Redesigning a nanobody against a DUF2087 domain-containing protein from Acinetobacter

The site on this DUF2087 domain-containing protein is chemically mixed, and that is the problem it poses. One helix offers acidic and basic side chains close together, a neighbouring strand adds histidine and arginine, and the surrounding loops supply leucines, a lysine and a proline. A binder must pair charges correctly and also cover greasy patches. The structures and effects described here all come from computation, not measurement, and real binding may differ. Residue numbers count along each chain as shown.

Target sequence: MNTTTSEITVHQQDLLVILQRLLKKKDFTLKNLKQEEFQTCLGLASLTIPSSQILNEKDVNQALKHWLNSTGSILWIDHVELRRTLIDYGFLHRNLAGNEYQRLQLLDKHPAKTYIDLLSTMDIDVTVFKIKQQLEQQKLERMNQHMKGAH

Starting nanobody: QVQLQESGGGLVQTGGSLRLSCKASGRTDRIAIVAWSRQAPGKQREFVASIYVISDYTYYSGSVKGRFTVSRDNAKETVYLQMNDLKPEDSAVYYCAARVLGGSSSDDDDFDYWGRGTQVTVSS

Predicted starting complex, target first:
């Protein structure tokens, strides 16, 4: 991959826009997400699972439940649907017995690869917190402007 | 609504090679994962290898890693299992399985569709 500084900045800005769109949503399921939002959302969830470790189902469920109660709280799904979708879309491996799970490294042709690589270089919790604060401030500013205009 | 048919099984001597094929038909556009499993008489079915359609990522059990290779031919709707350096312990019925996007398989069965199996016998 031949990436310049301008291309890195464009991908980083695109990722921030996707994150803003995701964090604005309410009462959405995975079915409501467009392709890049869908892949970015799954990638975020997958990063809560430690790399290079084999986890049992209990530990995977705990990680996904925690994520759904924090960064992923905008999604109206349970951890079972999320876990199945992570497997289906190539983020997570489950063995036949269902007692071993492993987060997969993404290959270059995986649709989420570029954004997950960028996400891995940032403090996701801080980034999400800042975006949520910006969205809340914008909401308050719109409310104040609407109240002034109601005269 | 997916049908899977394995072929390529047979009798082979220790150290030999076989290539299994899994041909998918029906509603193949939603297949997410194709996997190989095997079951020897008196033993539980065990995972062998899988391929993730979205990225062609391959995953292998420890017992076959380095000897077996999974590949996919999109045009033929076929997944292959190349088995090299075969051992008597590899003798089993080999099953192809598919997991589809949004499938209803239970947590106890990770795959939605299964083939009928093909026998591989490795002689000493």
């Amino acid at each position: 991959m031949n990436t310049t500084t301008s291309e890195i900045t464009v991908h980083q800005q695109d990722l921030l826009v996707i994150l803003q769109r995701l964090l604005k949503k309410k009462d959405f399921t995975l079915k409501n997400l467009k392709q890049e939002e869908f892949q970015t959302c799954l990638g975020l969830a997958s990063l809560t699972i430690p790399s290079s470790q084999i986890l049992n189902e209990k530990d995977v469920n705990q990680a996904l439940k925690h994520w759904l109660n924090s960064t992923g709280s905008i999604l109206w799904i349970d951890h079972v649907e999320l876990r199945r979708t992570l497997i289906d879309y190539g983020f997570l491996h489950r063995n036949l017995a269902g007692n071993e799970y492993q987060r997969l490294q993404l290959l270059d042709k995986h649709p989420a690869k570029t954004y997950i690589d960028l996400l891995s270089t940032m403090d996701i919790d801080v980034t999400v917190f800042k975006i949520k604060q910006q969205l809340e401030q914008q909401k308050l500013e719109r409310m104040n402007q609407h109240m002034k205009g109601a005269h | 609504q997916v049908q899977l048919q394995e072929s390529g099984g047979g009798l082979v001597q220790t150290g030999g090679s076989l290539r299994l094929s899994c041909k998918a038909s029906g509603r193949t556009d939603r297949i997410a994962i194709v996997a190989w499993s095997r079951q020897a008489p008196g033993k539980q079915r065990e995972f062998v290898a899988s391929i993730y359609v979205i990225s062609d990522y391959t995953y292998y059990s420890g017992s076959v890693k380095g000897r077996f290779t999974v590949s996919r031919d999109n045009a033929k709707e076929t997944v292959y299992l190349q088995m090299n350096d075969l051992k008597p312990e590899d003798s089993a019925v080999y099953y192809c399985a598919a997991r589809v996007l949004g499938g209803s398989s239970s947590d106890d069965d990770d795959f939605d569709y299964w083939g009928r199996g093909t026998q591989v016998t490795v002689s000493s």

In the starting model, three binder loops and some framework residues met the target. Binder Asp56 paired with target Lys109, Arg99 with Asp88, and Asp110 with Arg94, while Tyr52, Ile54 and Tyr57 covered less polar ground. Each step below changed three residues of the baseline at once. A set was carried forward only if it was predicted to improve on that baseline; otherwise the next step began from the same baseline again.

Step 1 was Asp56Asn/Tyr57Arg/Arg99Ser. It was predicted to destabilize the complex severely. Asp56 had held a salt bridge with target Lys109, Arg99 one with Asp88, and Tyr57 had covered Leu104 and Leu107. The new model settled on no firm placement. Losing two charge pairings at once is a likely reason, since neither Asn nor Ser carries a charge.

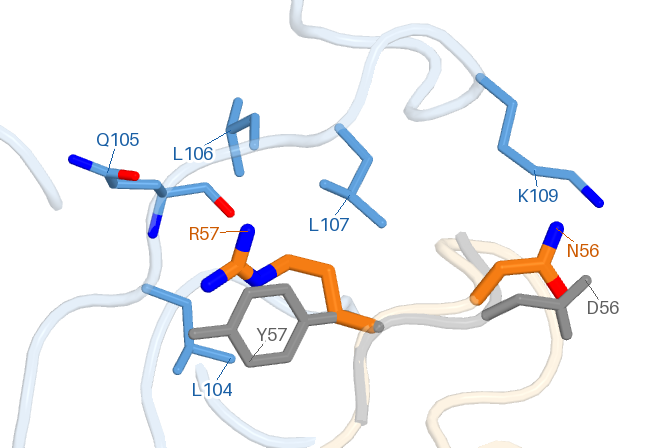
Close-up of Tyr57Arg and Asp56Asn, with the variant laid onto the earlier design's pose: old side chains gray, new ones orange, and target residues, including Leu104, Leu107 and Lys109, blue. The close-ups each come from a single predicted structure, whose polar contacts are dashed; the text goes by what most predictions agree on, which may be fewer bonds.

Step 2 was Tyr52His/Ile54Arg/Gly102Ser. Predicted binding was far weaker. Tyr52 had packed against target Gly90 and Leu104, and its side chain had hydrogen-bonded to His93 and to the backbone of Leu92. Ile54 had covered Tyr89, His110 and Pro111, while Gly102 only grazed Asp88. With the swaps, the binder's position became uncertain. Arg54 probably suited its largely nonpolar surroundings poorly.

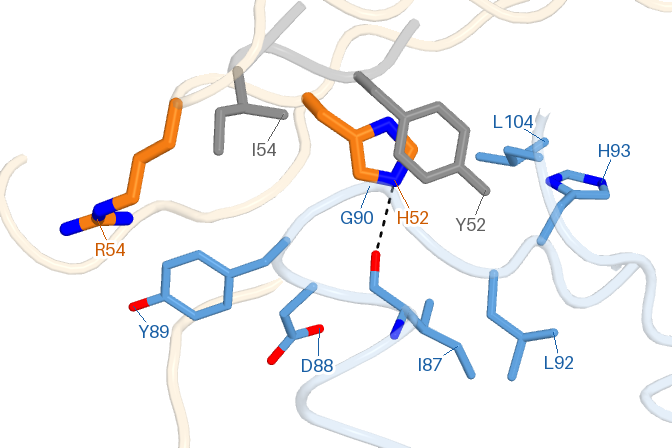
Close-up of Tyr52His and Ile54Arg, with target residues including Tyr89, Gly90, His93 and Leu104.

Step 3 was Asp29Ser/Tyr57Glu/Gly103Ser. The modelled interface deteriorated badly, and its arrangement could not be trusted. Asp29 had made no lasting contact, whereas Tyr57 had rested on target Leu104 and Leu107, and the backbone of Gly103 had hydrogen-bonded to Arg84. A charged Glu is a plausible misfit against two leucines.

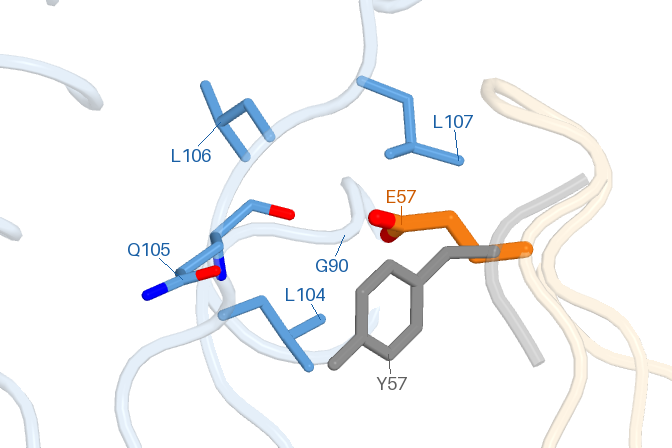
Close-up of Tyr57Glu, with target residues including Leu104 and Leu107.

Step 4 was Val34Met/Tyr57Ser/Gly103Ser. It was expected to be a much weaker binder, again with no dependable placement. Val34 had not touched the target steadily. Ser57 is small and polar, so it probably offered the two leucines too little cover, but Gly103Ser was present here as in step 3, and its share cannot be separated.

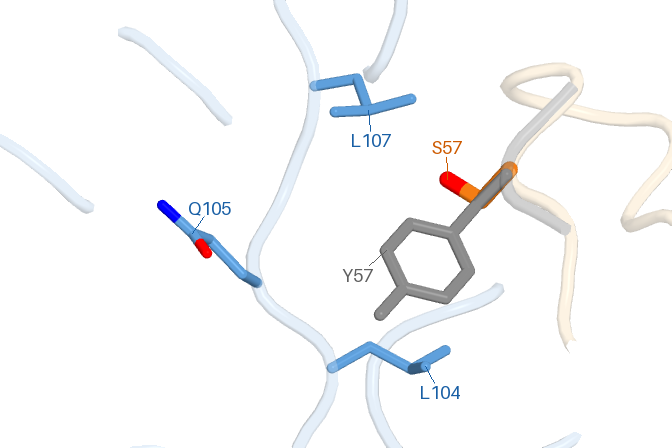
Close-up of Tyr57Ser, with target residues Leu104, Gln105 and Leu107.

Step 5 was Tyr57Ile/Arg99Met/Ser105Tyr. The set was predicted to destabilize the complex strongly. The binder sat differently on the target: Ile57 now met Tyr89, while Met99 and Tyr105 both met Leu104. Ser105 had previously hydrogen-bonded to Arg84 through both backbone and side chain. One likely cost was at position 99, where uncharged Met cannot replace the salt bridge to Asp88.

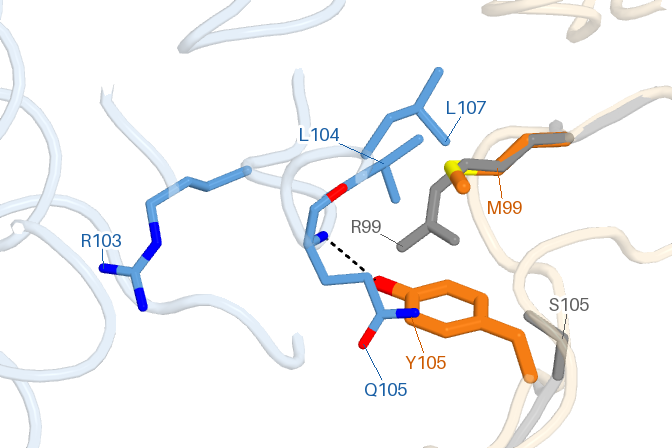
Close-up of Ser105Tyr and Arg99Met, with the old binder laid onto the new pose and target residues including Arg103, Leu104 and Leu107.

Step 6 was Ser50Arg/Tyr57Leu/Gly102Ser. Predicted binding was much weaker, and no reliable pose emerged. Ser50 had only brushed target His93, and Gly102 had only brushed Asp88. Leu57 remained greasy, as its leucine neighbours would seem to allow, so the bulk and charge of Arg50 may have been the larger problem.

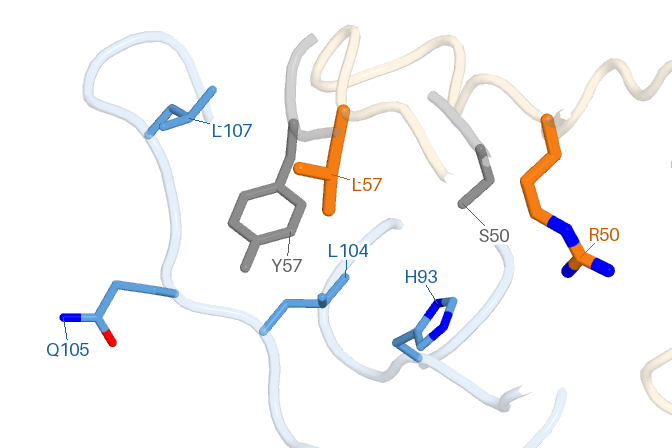
Close-up of Tyr57Leu and Ser50Arg, with target residues including His93, Leu104 and Leu107.

Step 7 was Ile33Leu/Tyr52Ser/Val100Leu. The modelled interface deteriorated sharply and lost its definition. Ile33 had packed on target Ile87, and Val100 had lightly met Asp88; both became Leu, another nonpolar residue. The greater change was at 52, where small Ser probably could not replace the broad contact of Tyr with Gly90 and Leu104.

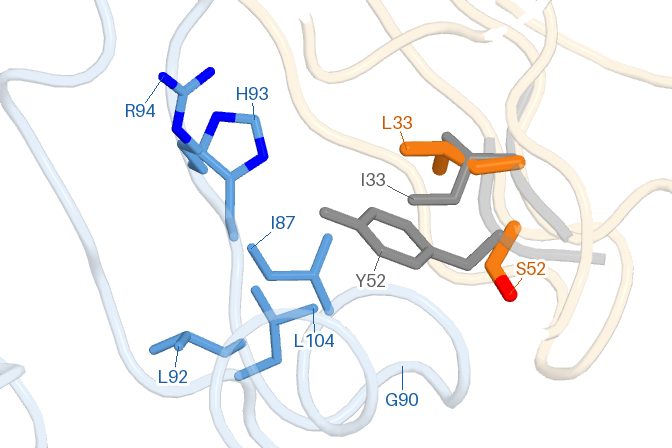
Close-up of Tyr52Ser and Ile33Leu, with the variant laid onto the earlier design's pose and target residues including Ile87, Gly90, His93 and Leu104.

Step 8 was Ser55Glu/Arg99Lys/Ser105Trp. It was expected to be a far weaker binder, with the model unable to place it firmly. Ser55 had rested on target His110. Lys99 kept the positive charge facing Asp88, so loss of charge does not explain this result. Bulky Trp105, in place of the small Ser that had bonded to Arg84, is a possible cause.

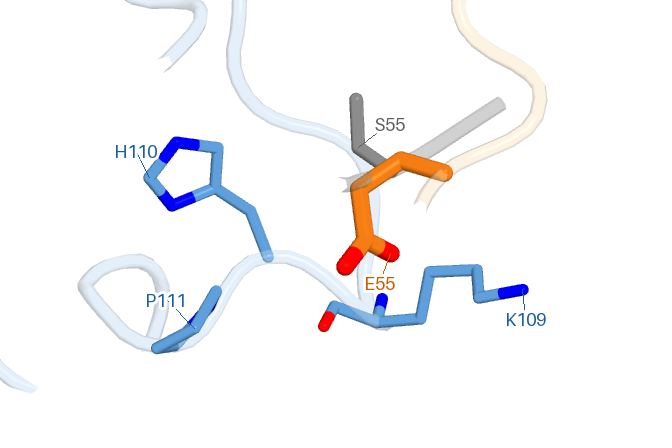
Close-up of Ser55Glu, with the variant laid onto the earlier design's pose and target residues Lys109, His110 and Pro111.

Step 9 was Arg99Phe/Val100Arg/Gly103Tyr. The complex was predicted to be severely destabilized, without a settled arrangement. Arg99 had packed on target Ile87 as well as pairing with Asp88. Phe could still offer a nonpolar surface but no charge, which may have mattered; large Tyr103 in place of Gly may also have contributed.

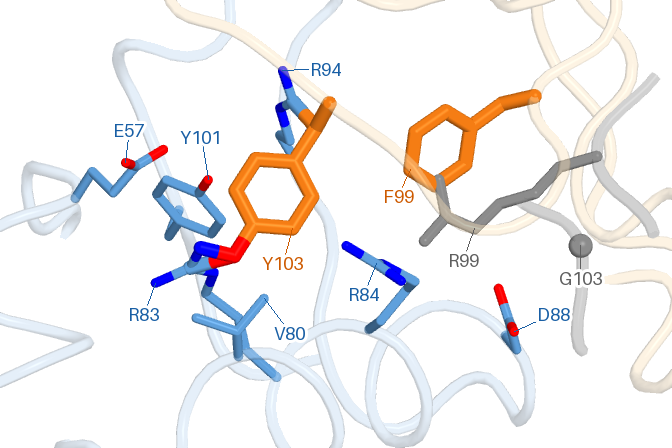
Close-up of Arg99Phe and Gly103Tyr, with target residues including Arg83, Arg84, Asp88 and Arg94.

Step 10 was Ser55Glu/Arg99Asp/Asp110Tyr. Predicted binding fell steeply, and the pose was unresolved. Asp110 had formed a salt bridge with target Arg94, which Tyr cannot do. Asp99 also put a negative charge where Arg had paired with Asp88. Together these changes probably upset the charge matching.

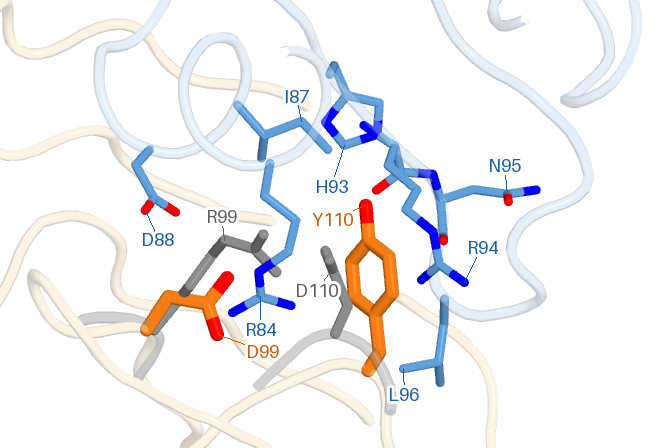
Close-up of Arg99Asp and Asp110Tyr, with the variant laid onto the earlier design's pose and target residues including Arg84, Asp88 and Arg94.

Step 11 was Tyr57Ile/Tyr59Gln/Ser104Arg. The modelled interface improved, and all three swaps entered the baseline. The binder shifted: Ile57 packed on target His93 and Leu104, while the side chain of Gln59 hydrogen-bonded to His93 and to the backbone of Leu96. Arg104 made no steady contact. Tyr52 gained Ile87, although Ile33, Arg45 and Phe47 lost contacts. A compact nonpolar residue beside a polar one may suit this mixed patch.

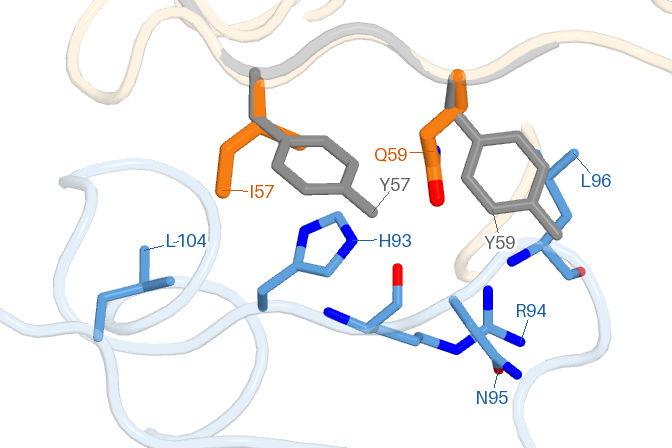
Close-up of Tyr59Gln and Tyr57Ile, with the old binder laid onto the new pose and target residues including His93, Leu96 and Leu104.

Step 12 was Ala32Asn/Ile57His/Leu101Ile. It was expected to be a much weaker binder, with no trustworthy placement. Ala32 had packed on target Asp88, and Leu101 on Asp88 and Tyr89. Leu101Ile was a mild change in character; the more polar His57 was perhaps a poorer partner for Leu104.

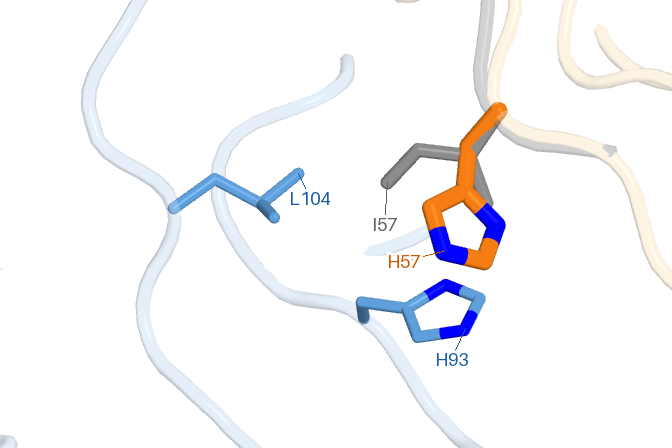
Close-up of Ile57His, with the variant laid onto the earlier design's pose and target residues His93 and Leu104.

Step 13 was Ile33Leu/Ile54Thr/Asp107Asn. Predicted binding was weaker, though the loss was not among the large ones. Thr54 still met target Tyr89 and His110, with Pro111 replacing Gly90. Positions 33 and 107 made only glancing contact before and after. The pose shifted, and both Ile57 and Gln59 lost their packing on His93. Thr is smaller and more polar than Ile, which may have weakened the hold at 54.

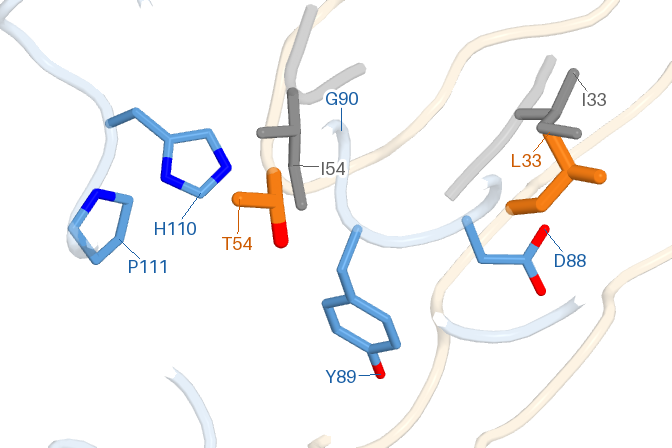
Close-up of Ile54Thr and Ile33Leu, with target residues including Asp88, Tyr89, His110 and Pro111.

Step 14 was Ala32Val/Ile54Tyr/Ser106Ala. The set was predicted to stabilize the complex, and it became the baseline. Val32 kept the contact with target Asp88, Tyr54 covered Tyr89, His110 and Pro111, and Ala106 stayed at the edge of Arg84. Leu101 exchanged Asp88 for Phe38. The larger aromatic surface of Tyr54 is a reasonable explanation.

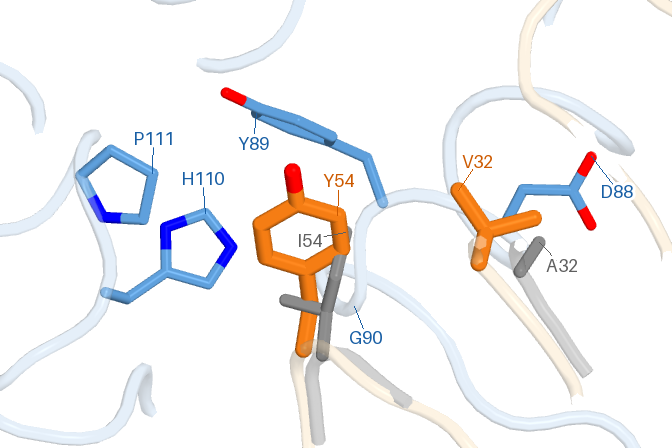
Close-up of Ile54Tyr and Ala32Val, with target residues including Asp88, Tyr89, His110 and Pro111.

Step 15 was Ile33Arg/Leu101Pro/Gly102Lys. It was expected to be a stronger binder, so these swaps too were carried forward. Pro101 met target Asp88 and Tyr89, and Val32 added contact with Tyr89. Arg33 barely reached Leu96, Lys102 held nothing steadily, and Asp108 lost its salt bridge with Arg83. The extra nonpolar cover on Tyr89 may have helped, but the contacts explain the gain only in part.

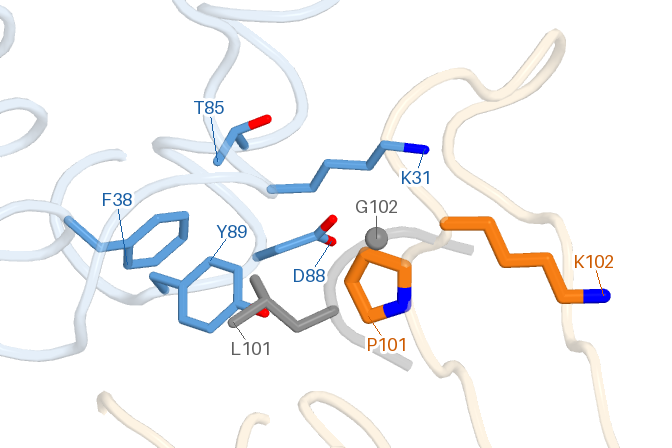
Close-up of Leu101Pro and Gly102Lys, with target residues including Phe38, Asp88 and Tyr89.

Step 16 was Val32His/Ser55Phe/Ile57Ser. The modelled interface deteriorated greatly, and the baseline stood. Phe55 packed widely, from target Gly90 to His93 and on Leu104 and Leu106, while Ser57 hydrogen-bonded to His93. But the pose shifted: Tyr52 left Ile87, Tyr54 left Tyr89, and Asp56 lost its salt bridge with Lys109. Bulky Phe55 probably disturbed its neighbours more than its own contacts repaid.

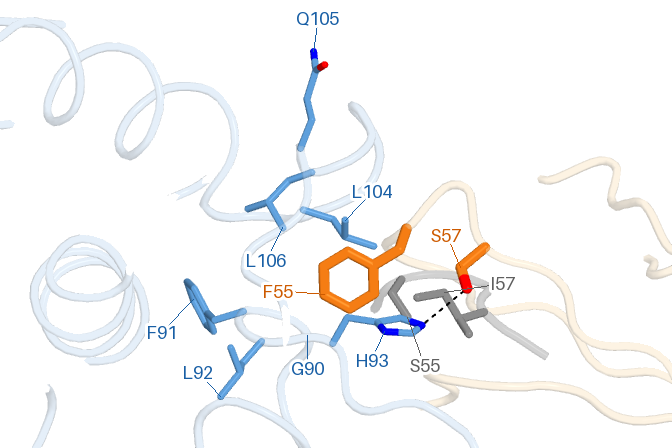
Close-up of Ser55Phe and Ile57Ser, with target residues including Gly90, His93, Leu104 and Leu106.

The best design was therefore the one from step 15, predicted to bind far more strongly than the starting nanobody.

Final design: QVQLQESGGGLVQTGGSLRLSCKASGRTDRIVRVAWSRQAPGKQREFVASIYVYSDITQYSGSVKGRFTVSRDNAKETVYLQMNDLKPEDSAVYYCAARVPKGRSADDDDFDYWGRGTQVTVSS

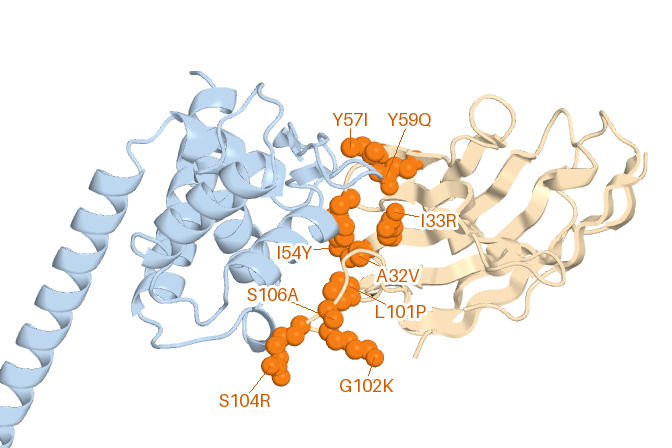
The whole final complex, with the target pale blue, the binder pale orange, and side chains that differ from the start shown as orange spheres.

The predictions favor a binder that matches charges at the edges and places nonpolar or aromatic side chains between them. Acidic residues at 56, 108 and 109 face target Lys109, Arg84 and Arg94 in the final model, and Arg99 faces Asp88. Every replacement tried at 99, even Lys, came in a losing set, so keeping Arg is the safer choice. Position 54 favors Tyr over Ile, with Thr and Arg both in losing sets. Tyr52 is best kept, as both His and Ser accompanied large losses. At 57, Ile worked beside Gln59 but failed in other company, while charged or polar replacements always lost. Val32 and Pro101 suit the ground around Asp88 and Tyr89; Asn or His at 32 did not fare well. Bulk is best avoided at 55 and 105, as is any side chain at 103. Arg33, Lys102 and Arg104 touch little, so their value is unclear. Because swaps were always made in threes, each of these lessons is a lead, not a proven rule.